The target is a bacterial putative pterin-4-alpha-carbinolamine dehydratase.

Target sequence: MAALSKAEIQEKLKSLPEWSLAGNEIHRKFTLKSFMPAIAFVNKIAEAAEQANHHPDITINYNQVSINLSTHSEGGITQKDFQLAETLDKIYSAGS

Starting nanobody, numbered sequentially along the chain: QVQLQESGGGLVQPGGSLRLSCAASGYLDDNTVLNWVRQAPGEGREWVSGILLFLDLPYYADSVKGRFTIARDNVKNTLYLLMDSLKSDDTAVYYCARRRIIGGKIGPYDYWGQGTQVTVSS

Predicted structure:
Amino acid sequence: MAALSKAEIQEKLKSLPEWSLAGNEIHRKFTLKSFMPAIAFVNKIAEAAEQANHHPDITINYNQVSINLSTHSEGGITQKDFQLAETLDKIYSAGS
Amino acid sequence: QVQLQESGGGLVQPGGSLRLSCAASGYLDDNTVLNWVRQAPGEGREWVSGILLFLDLPYYADSVKGRFTIARDNVKNTLYLLMDSLKSDDTAVYYCARRRIIGGKIGPYDYWGQGTQVTVSS
């Protein structure tokens, strides 16, 4: 799986409107009701990441969970990053 | 088309347990969330629990966490709600209902079962 071109990244981001390009990563911040729901969300993300064998950078600031995705072995953003982003959106939406 | 049919309701004493079943027919894809929703007399509908089929991920309302367990049998295409430590305010009609994730957003309930009555005697 090869790193995507900037044009390819921008096309894929059209279907993921809550995600943005930040340097050589795609990024989204998720807001939960409070701290314990944010931790529960992170645990669900962890399960998905393990199943995909692809792991995001996760930052937790109280009720906010910031996710950055890239594929270090490819030196950029790949289809794996977009596949996991889509999965994380589904996990968040199912809880809403 | 999808059809949902609940069963397993009944009368139970406080502290007791029940297991509800929801038999599903028709196609359920990976974007499906199957839910239990309850309605007590004179009240609006209250979401109780749901499961995202893609990952078998359970979700619970705060009012039932630690007491209720949602589960699914993929072979029988059946959703379960195991209810423990039942309280009088759990008395309600319990519905099985489907939502789908469409374009990354949770959609409306599009299929409902007929409901099954759970009564917790005081």
């Amino acid at each position: 799986m090869a790193a995507l071109s900037k044009a390819e990244i921008q096309e894929k981001l059209k279907s993921l409107p809550e995600w943005s390009l930040a340097g050589n990563e795609i990024h989204r911040k998720f807001t939960l009701k409070s701290f314990m729901p944010a931790i529960a969300f992170v645990n669900k993300i962890a399960e998905a990441a393990e199943q995909a064998n692809h792991h995001p950078d996760i930052t937790i600031n109280y009720n906010q969970v910031s996710i950055n995705l890239s594929t270090h072995s490819e030196g950029g953003i790949t289809q794996k990053d977009f596949q996991l982003a889509e999965t994380l959106d589904k996990i968040y939406s199912a809880g809403s | 088309q999808v059809q949902l049919q609940e069963s397993g309701g009944g009368l139970v004493q406080p502290g007791g347990s029940l297991r509800l079943s929801c038999a599903a027919s028709g196609y359920l894809d990976d974007n499906t969330v199957l839910n239990w929703v309850r309605q007590a007399p004179g009240e609006g509908r209250e979401w109780v629990s749901g499961i995202l089929l893609f990952l078998d991920l359970p979700y619970y309302a705060d009012s039932v966490k630690g007491r209720f367990t949602i589960a699914r049998d993929n072979v029988k295409n059946t959703l379960y709600l195991l209810m423990d430590s039942l309280k009088s305010d759990d008395t309600a009609v319990y519905y099985c209902a489907r939502r789908r994730i469409i374009g990354g957003k949770i959609g409306p309930y599009d299929y409902w079962g007929q409901g099954t009555q759970v009564t917790v005697s005081s």

Every structure and binding effect here is a computed prediction, not a measurement.

## Round 1

Changing the binder's leucine 55 to arginine, proline 58 to tryptophan and isoleucine 101 to tryptophan gives a large predicted loss. Originally, Leu55 in CDR2 rests on target Ile91, the Pro58 backbone hydrogen-bonds to target Lys44, and Ile101 in CDR3 lies against target Lys90. The variant cannot be placed reliably, and no single substitution can be blamed. The starting design remains the reference, meaning the best design so far, on which each round builds.

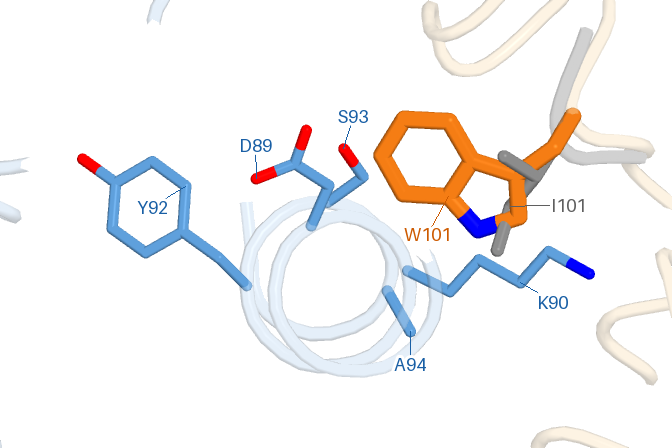
Isoleucine 101 to tryptophan, overlaid on the reference pose, with the old side chain gray, the new one orange, and target residues including Lys90 and Ser93 blue. Throughout, dashed lines are the polar contacts of just the one model drawn; some don't hold up in repeat predictions, and the text doesn't count them.

## Round 2

With asparagine 31 to glutamine in CDR1 and glycine 104 to phenylalanine in CDR3, predicted affinity is lower. Phe104 keeps the backbone hydrogen bond to target Ser93 and adds packing against target Leu16, Glu86, Asp89 and Lys90. However, Gln31 merely touches that lysine where Asn31 hydrogen-bonded to it, and binder Val33 leaves target Ala94. These losses may outweigh the added packing.

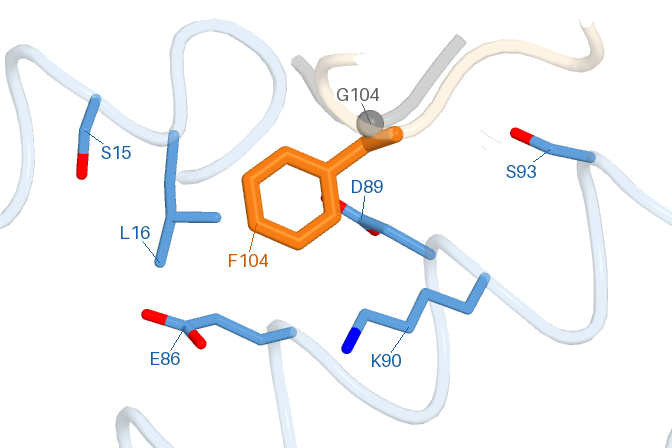
Glycine 104 to phenylalanine, near target Leu16, Glu86, Asp89 and Lys90.

## Round 3

Isoleucine 101 to tyrosine is expected to reduce affinity. Tyr101 still lies against target Lys90 and adds a hydrogen bond to its backbone. Meanwhile, binder Leu52 loses target Ile91 and Ala94, and binder Val33 also loses that alanine. The ring seems to fit at the expense of neighbouring hydrophobic packing.

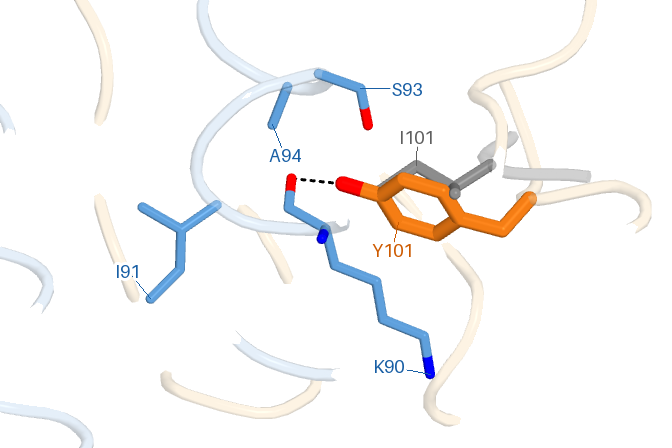
Isoleucine 101 to tyrosine, beside target Lys90, Ile91 and Ala94.

## Round 4

Leucine 57 to tryptophan in CDR2, with lysine 105 to asparagine in CDR3, comes out behind in the prediction. Trp57 keeps target Lys44 but trades Ile91 for Glu47. Binder Leu55 also leaves target Ile91, for Gln51, and binder Pro58 loses its hydrogen bond. Position 105 only grazes target Ser93 either way, so disturbed CDR2 packing is the likelier cause.

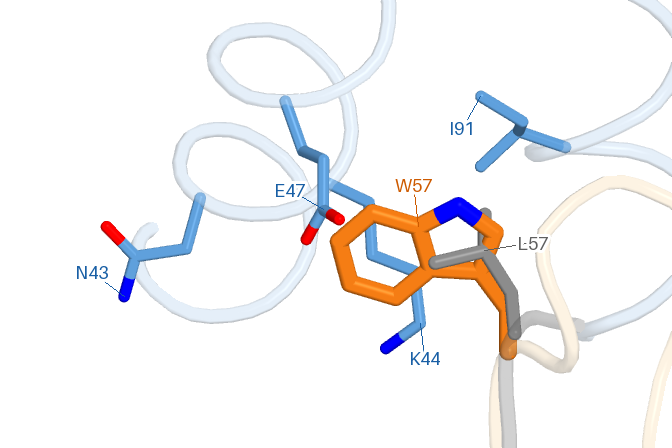
Leucine 57 to tryptophan, with target Lys44, Glu47 and Ile91.

## Round 5

With leucine 52 to phenylalanine, leucine 55 to glycine and aspartate 56 to glycine, all in CDR2, the modelled interface deteriorates sharply. Phe52 retains target Ile91 and Ala94 and adds Lys90, but Gly55 gives up leucine's contact with target Ile91. Position 56 has no lasting contact before or after. Lost packing and a floppier loop with adjacent glycines are both plausible causes.

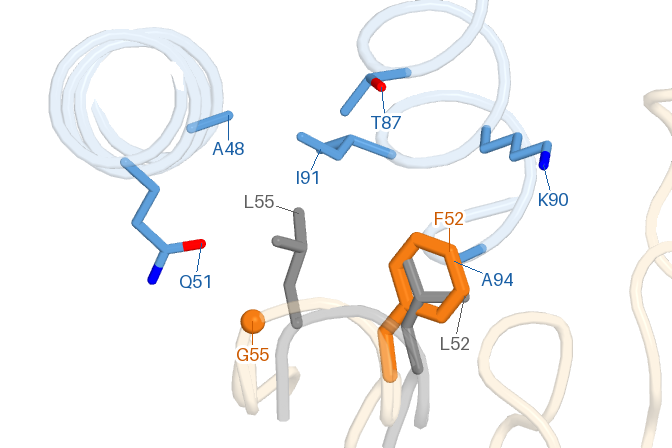
Leucine 52 to phenylalanine and leucine 55 to glycine, near target Lys90, Ile91 and Ala94.

## Round 6

Leucine 52 to methionine, proline 58 to tryptophan and isoleucine 106 to histidine leave predicted affinity far lower. In the reference, Leu52 covers target Ile91 and Ala94, Pro58 bonds to target Lys44, and Ile106 in CDR3 meets target Ser93. The variant has no dependable pose, so its contacts cannot explain the result.

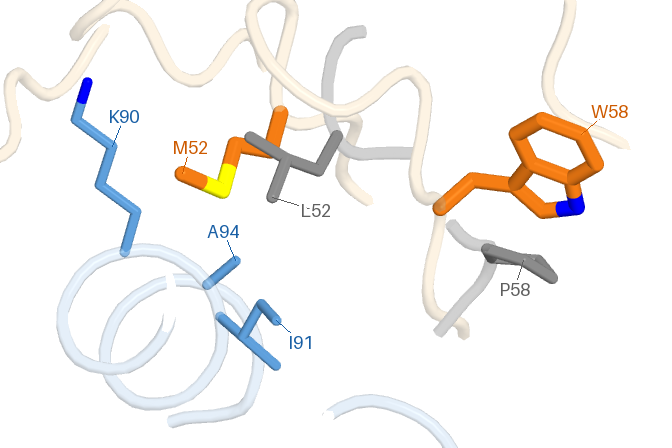
Leucine 52 to methionine and proline 58 to tryptophan, with target Lys90, Ile91 and Ala94.

## Round 7

Isoleucine 101 to aspartate alone brings a large predicted loss. Packing against target Lys90 gives way to an uncertain binding mode. An acid beside a lysine looks attractive, but much of a lysine side chain is hydrocarbon, and position 101 probably needs to offer it a nonpolar surface.

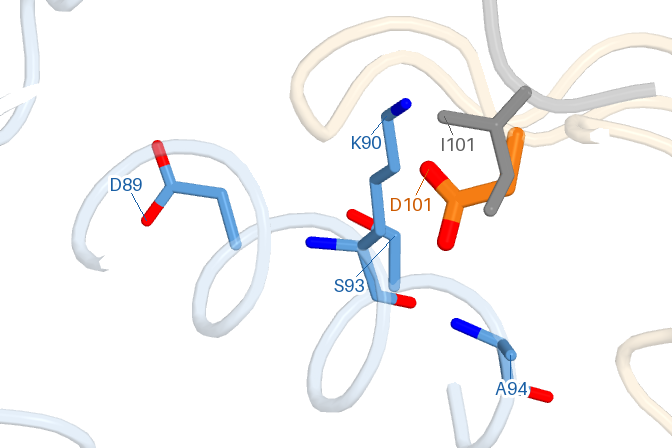
Isoleucine 101 to aspartate, overlaid on the reference pose near target Asp89, Lys90 and Ser93.

## Round 8

Combining leucine 52 to glutamate with glycine 104 to glutamate is expected to reduce affinity greatly. No convincing complex emerges. Judging from the reference, Glu52 would put a charge against nonpolar target Ile91 and Ala94, while Glu104 would approach acidic target Asp89. Either could be costly.

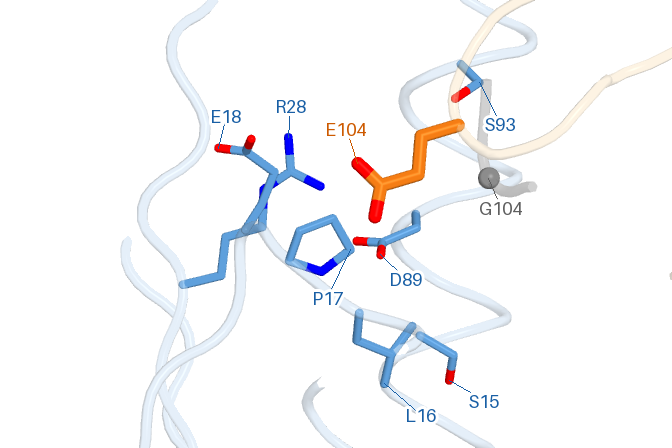
Glycine 104 to glutamate, with target residues including Leu16, Arg28, Asp89 and Ser93.

## Round 9

With isoleucine 101 to leucine and isoleucine 106 to leucine, the modelled interface improves. Leu101 keeps target Lys90 and reaches Ser93, while Leu106 only brushes target Ser93 and Ala94. Binder Leu55 moves from target Ile91 to Glu47 and Gln51, and binder Val33 loses target Ala94. Different branching may fit the helix better, though neither substitution is isolated. Both enter the reference.

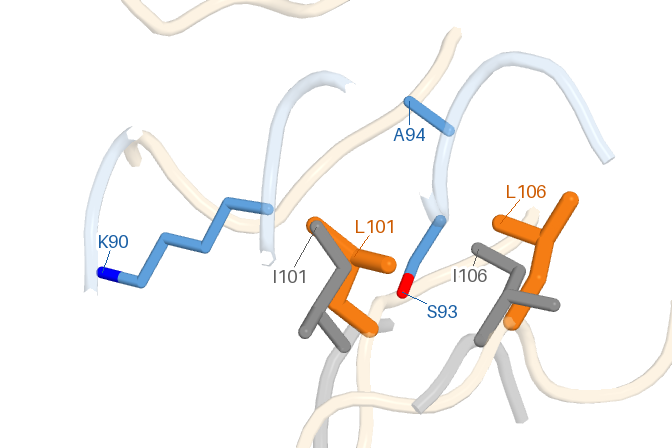
Isoleucines 101 and 106 to leucine, beside target Lys90, Ser93 and Ala94.

## Round 10

Leucine 55 to tryptophan comes out far behind in the prediction. Leucine lies against target Glu47, Ala48 and Gln51, whereas the indole swaps Glu47 for target Thr87. Binder Phe54 loses its own contact with that threonine, suggesting that the larger ring crowds its neighbour.

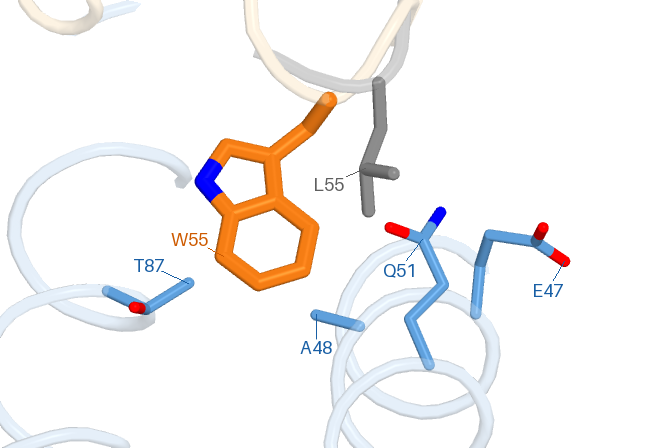
Leucine 55 to tryptophan, with target Glu47, Ala48, Gln51 and Thr87.

## Round 11

Glycine 104 to alanine is expected to enhance affinity. The backbone hydrogen bond to target Ser93 survives and the new methyl group meets target Asp89, although binder Leu101 slips off that serine. Alanine probably fills a small space and may also steady the loop. This variant becomes the reference.

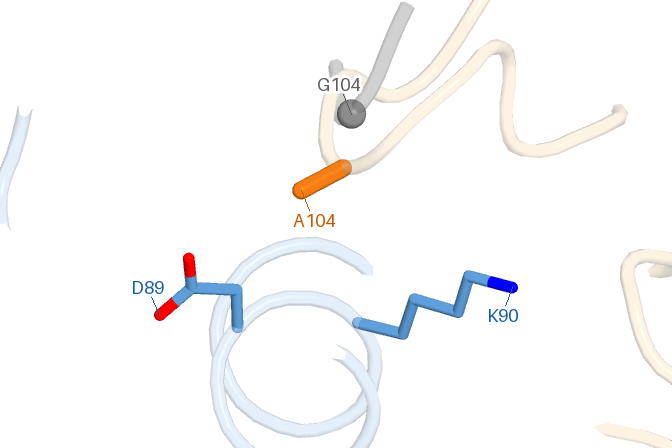
Glycine 104 to alanine, next to target Asp89 and Lys90.

## Round 12

Leucine 55 to isoleucine plus leucine 101 to tyrosine yields a predicted loss. Ile55 trades target Glu47 for Ile91 and forms a backbone hydrogen bond to target Gln51. Tyr101 again bonds to the backbone of target Lys90, while binder Phe54 gains that lysine and loses target Ala48. As in round 3, extra hydrogen bonds apparently fail to offset rearranged packing.

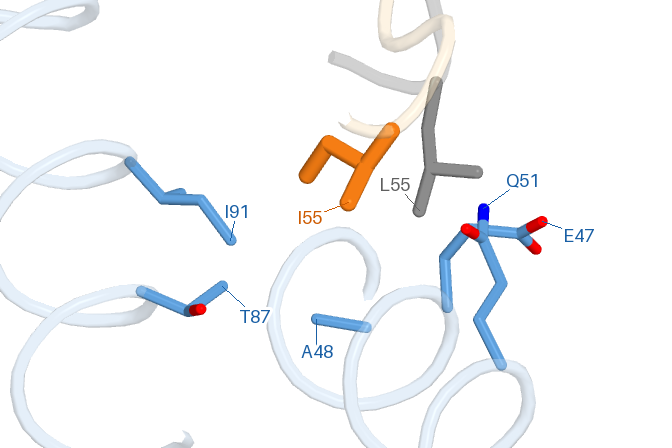
Leucine 55 to isoleucine, near target Glu47, Gln51 and Ile91.

## Round 13

Asparagine 31 to aspartate, phenylalanine 54 to tyrosine and alanine 104 to valine together come out ahead in the prediction. Asp31 turns the hydrogen bond with target Lys90 into a salt bridge. Val104 keeps alanine's contacts and also reaches target Glu86 and Lys90, while Tyr54 covers target Ala48 and Thr87 as phenylalanine did. Charge pairing and fuller packing are likely contributors, but their shares are unknown. All three join the reference.

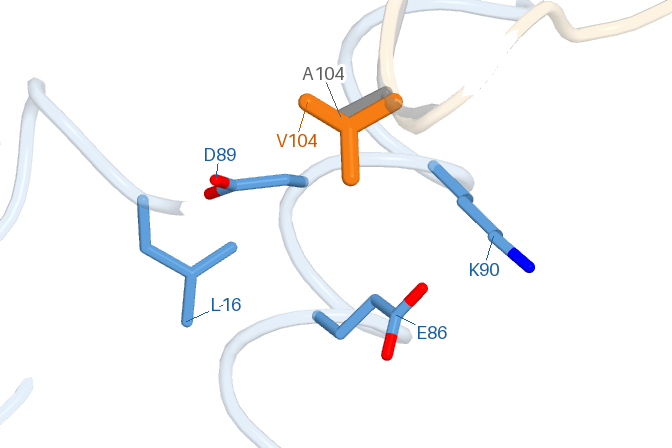
Alanine 104 to valine, with target Leu16, Glu86, Asp89 and Lys90.

## Round 14

Predicted affinity is much lower after changing tyrosine 59 to tryptophan in CDR2. Both rings touch target Lys44, Ala94 and Gly95, but tryptophan replaces the hydrogen bond to the target Ile91 backbone with simple packing. Binder Leu52 also loses target Ile91 and Ala94. New hydrogen bonds from binder Tyr54 and Leu55 do not appear to compensate.

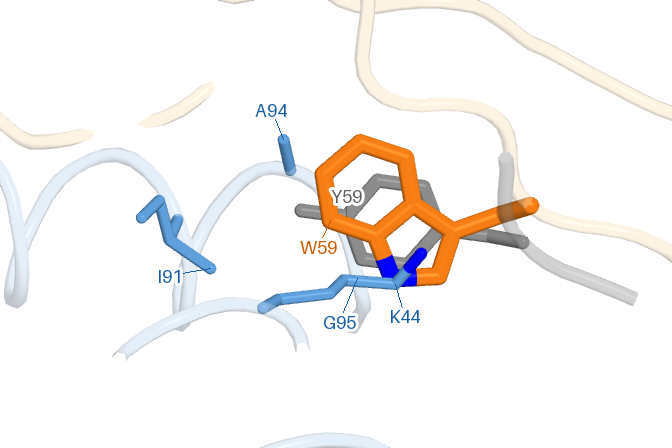
Tyrosine 59 to tryptophan, among target Lys44, Ile91, Ala94 and Gly95.

## Round 15

Leucine 55 to glutamine makes the modelled interface deteriorate markedly. The side chain shifts from target Glu47 and Gln51 to Ala48, Thr87 and Ile91. This may bury a polar amide in largely nonpolar surroundings, without a hydrogen bond to repay the loss of water.

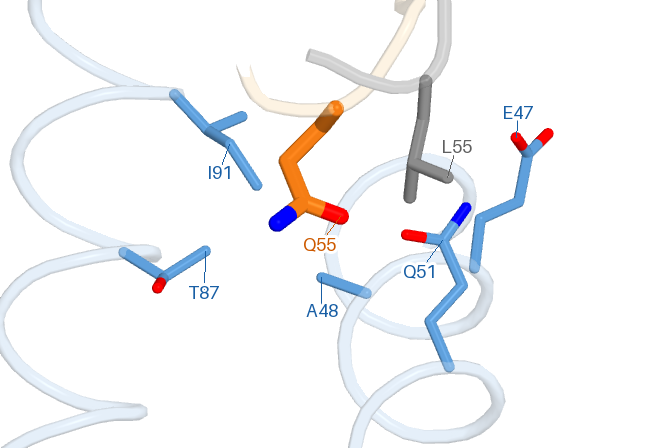
Leucine 55 to glutamine, with target Glu47, Ala48, Gln51, Thr87 and Ile91.

## Round 16

Glycine 103 to lysine in CDR3 produces a large predicted loss. Either residue scarcely reaches target Lys90, and binder Leu55 gains target Ala48, so the contacts do not explain it. The loop may need glycine's backbone freedom.

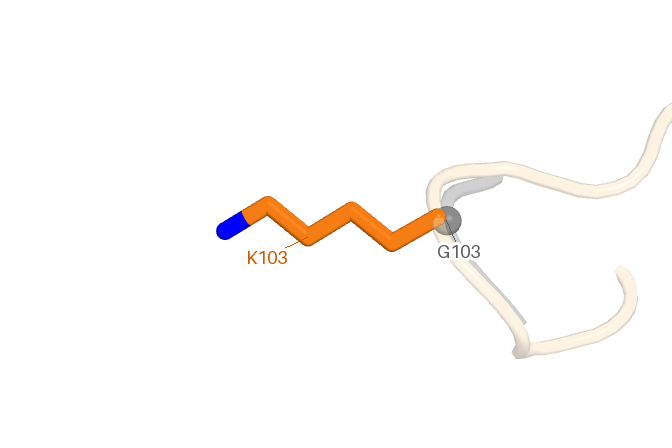
Glycine 103 to lysine, with no target residue close enough to draw.

## Round 17

Reverting leucine 101 to isoleucine and valine 104 to glycine is expected to reduce affinity. Ile101 keeps target Lys90 and adds Ala94. Gly104 retains the backbone bond to target Ser93 but gives up packing on Glu86, Asp89 and Lys90, which round 11 suggests is the costlier change.

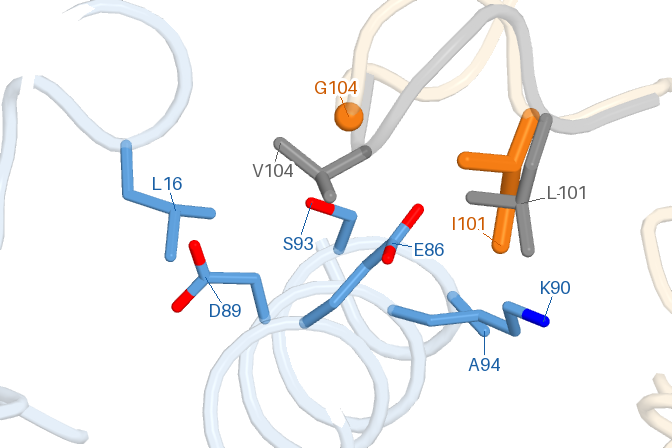
Valine 104 to glycine and leucine 101 to isoleucine, near target Glu86, Asp89, Lys90 and Ala94.

## What the predictions favor

The best design is the reference from round 13, with predicted affinity far higher than at the start. It carries Asp31, Tyr54, Leu101, Val104 and Leu106, and its interface is modelled with confidence.

Final sequence: QVQLQESGGGLVQPGGSLRLSCAASGYLDDDTVLNWVRQAPGEGREWVSGILLYLDLPYYADSVKGRFTIARDNVKNTLYLLMDSLKSDDTAVYYCARRRLIGVKLGPYDYWGQGTQVTVSS

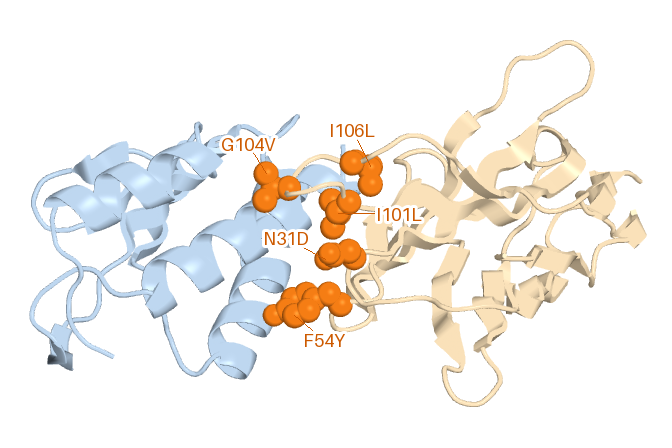
The final complex, with the target pale blue, the binder pale orange and the substituted side chains as orange spheres.

The predictions favor a binder that surrounds target Lys90 and its helix. Binder Asp31 pairs with the charge, while aliphatic Leu101 and Val104 pack against the lysine and Leu106 covers target Ser93 and Ala94. At position 104, a compact nonpolar side chain is preferred over glycine, with the backbone hydrogen bond intact.

In CDR2, they favor Leu52 and Leu57 on target Ile91, an aromatic residue at 54 over target Ala48 and Thr87, and Leu55 beside target Glu47 and Gln51. Hydrogen bonds from binder Pro58 and Tyr59, and a salt bridge from framework Asp62 to target Lys33, complete the interface.

They disfavor tyrosine or aspartate at binder position 101, tryptophan at 55 or 59, glutamine at 55 and lysine at 103. Modest changes that preserve the surrounding packing generally fare better in these models than bulky rings that gain contacts at a neighbour's expense.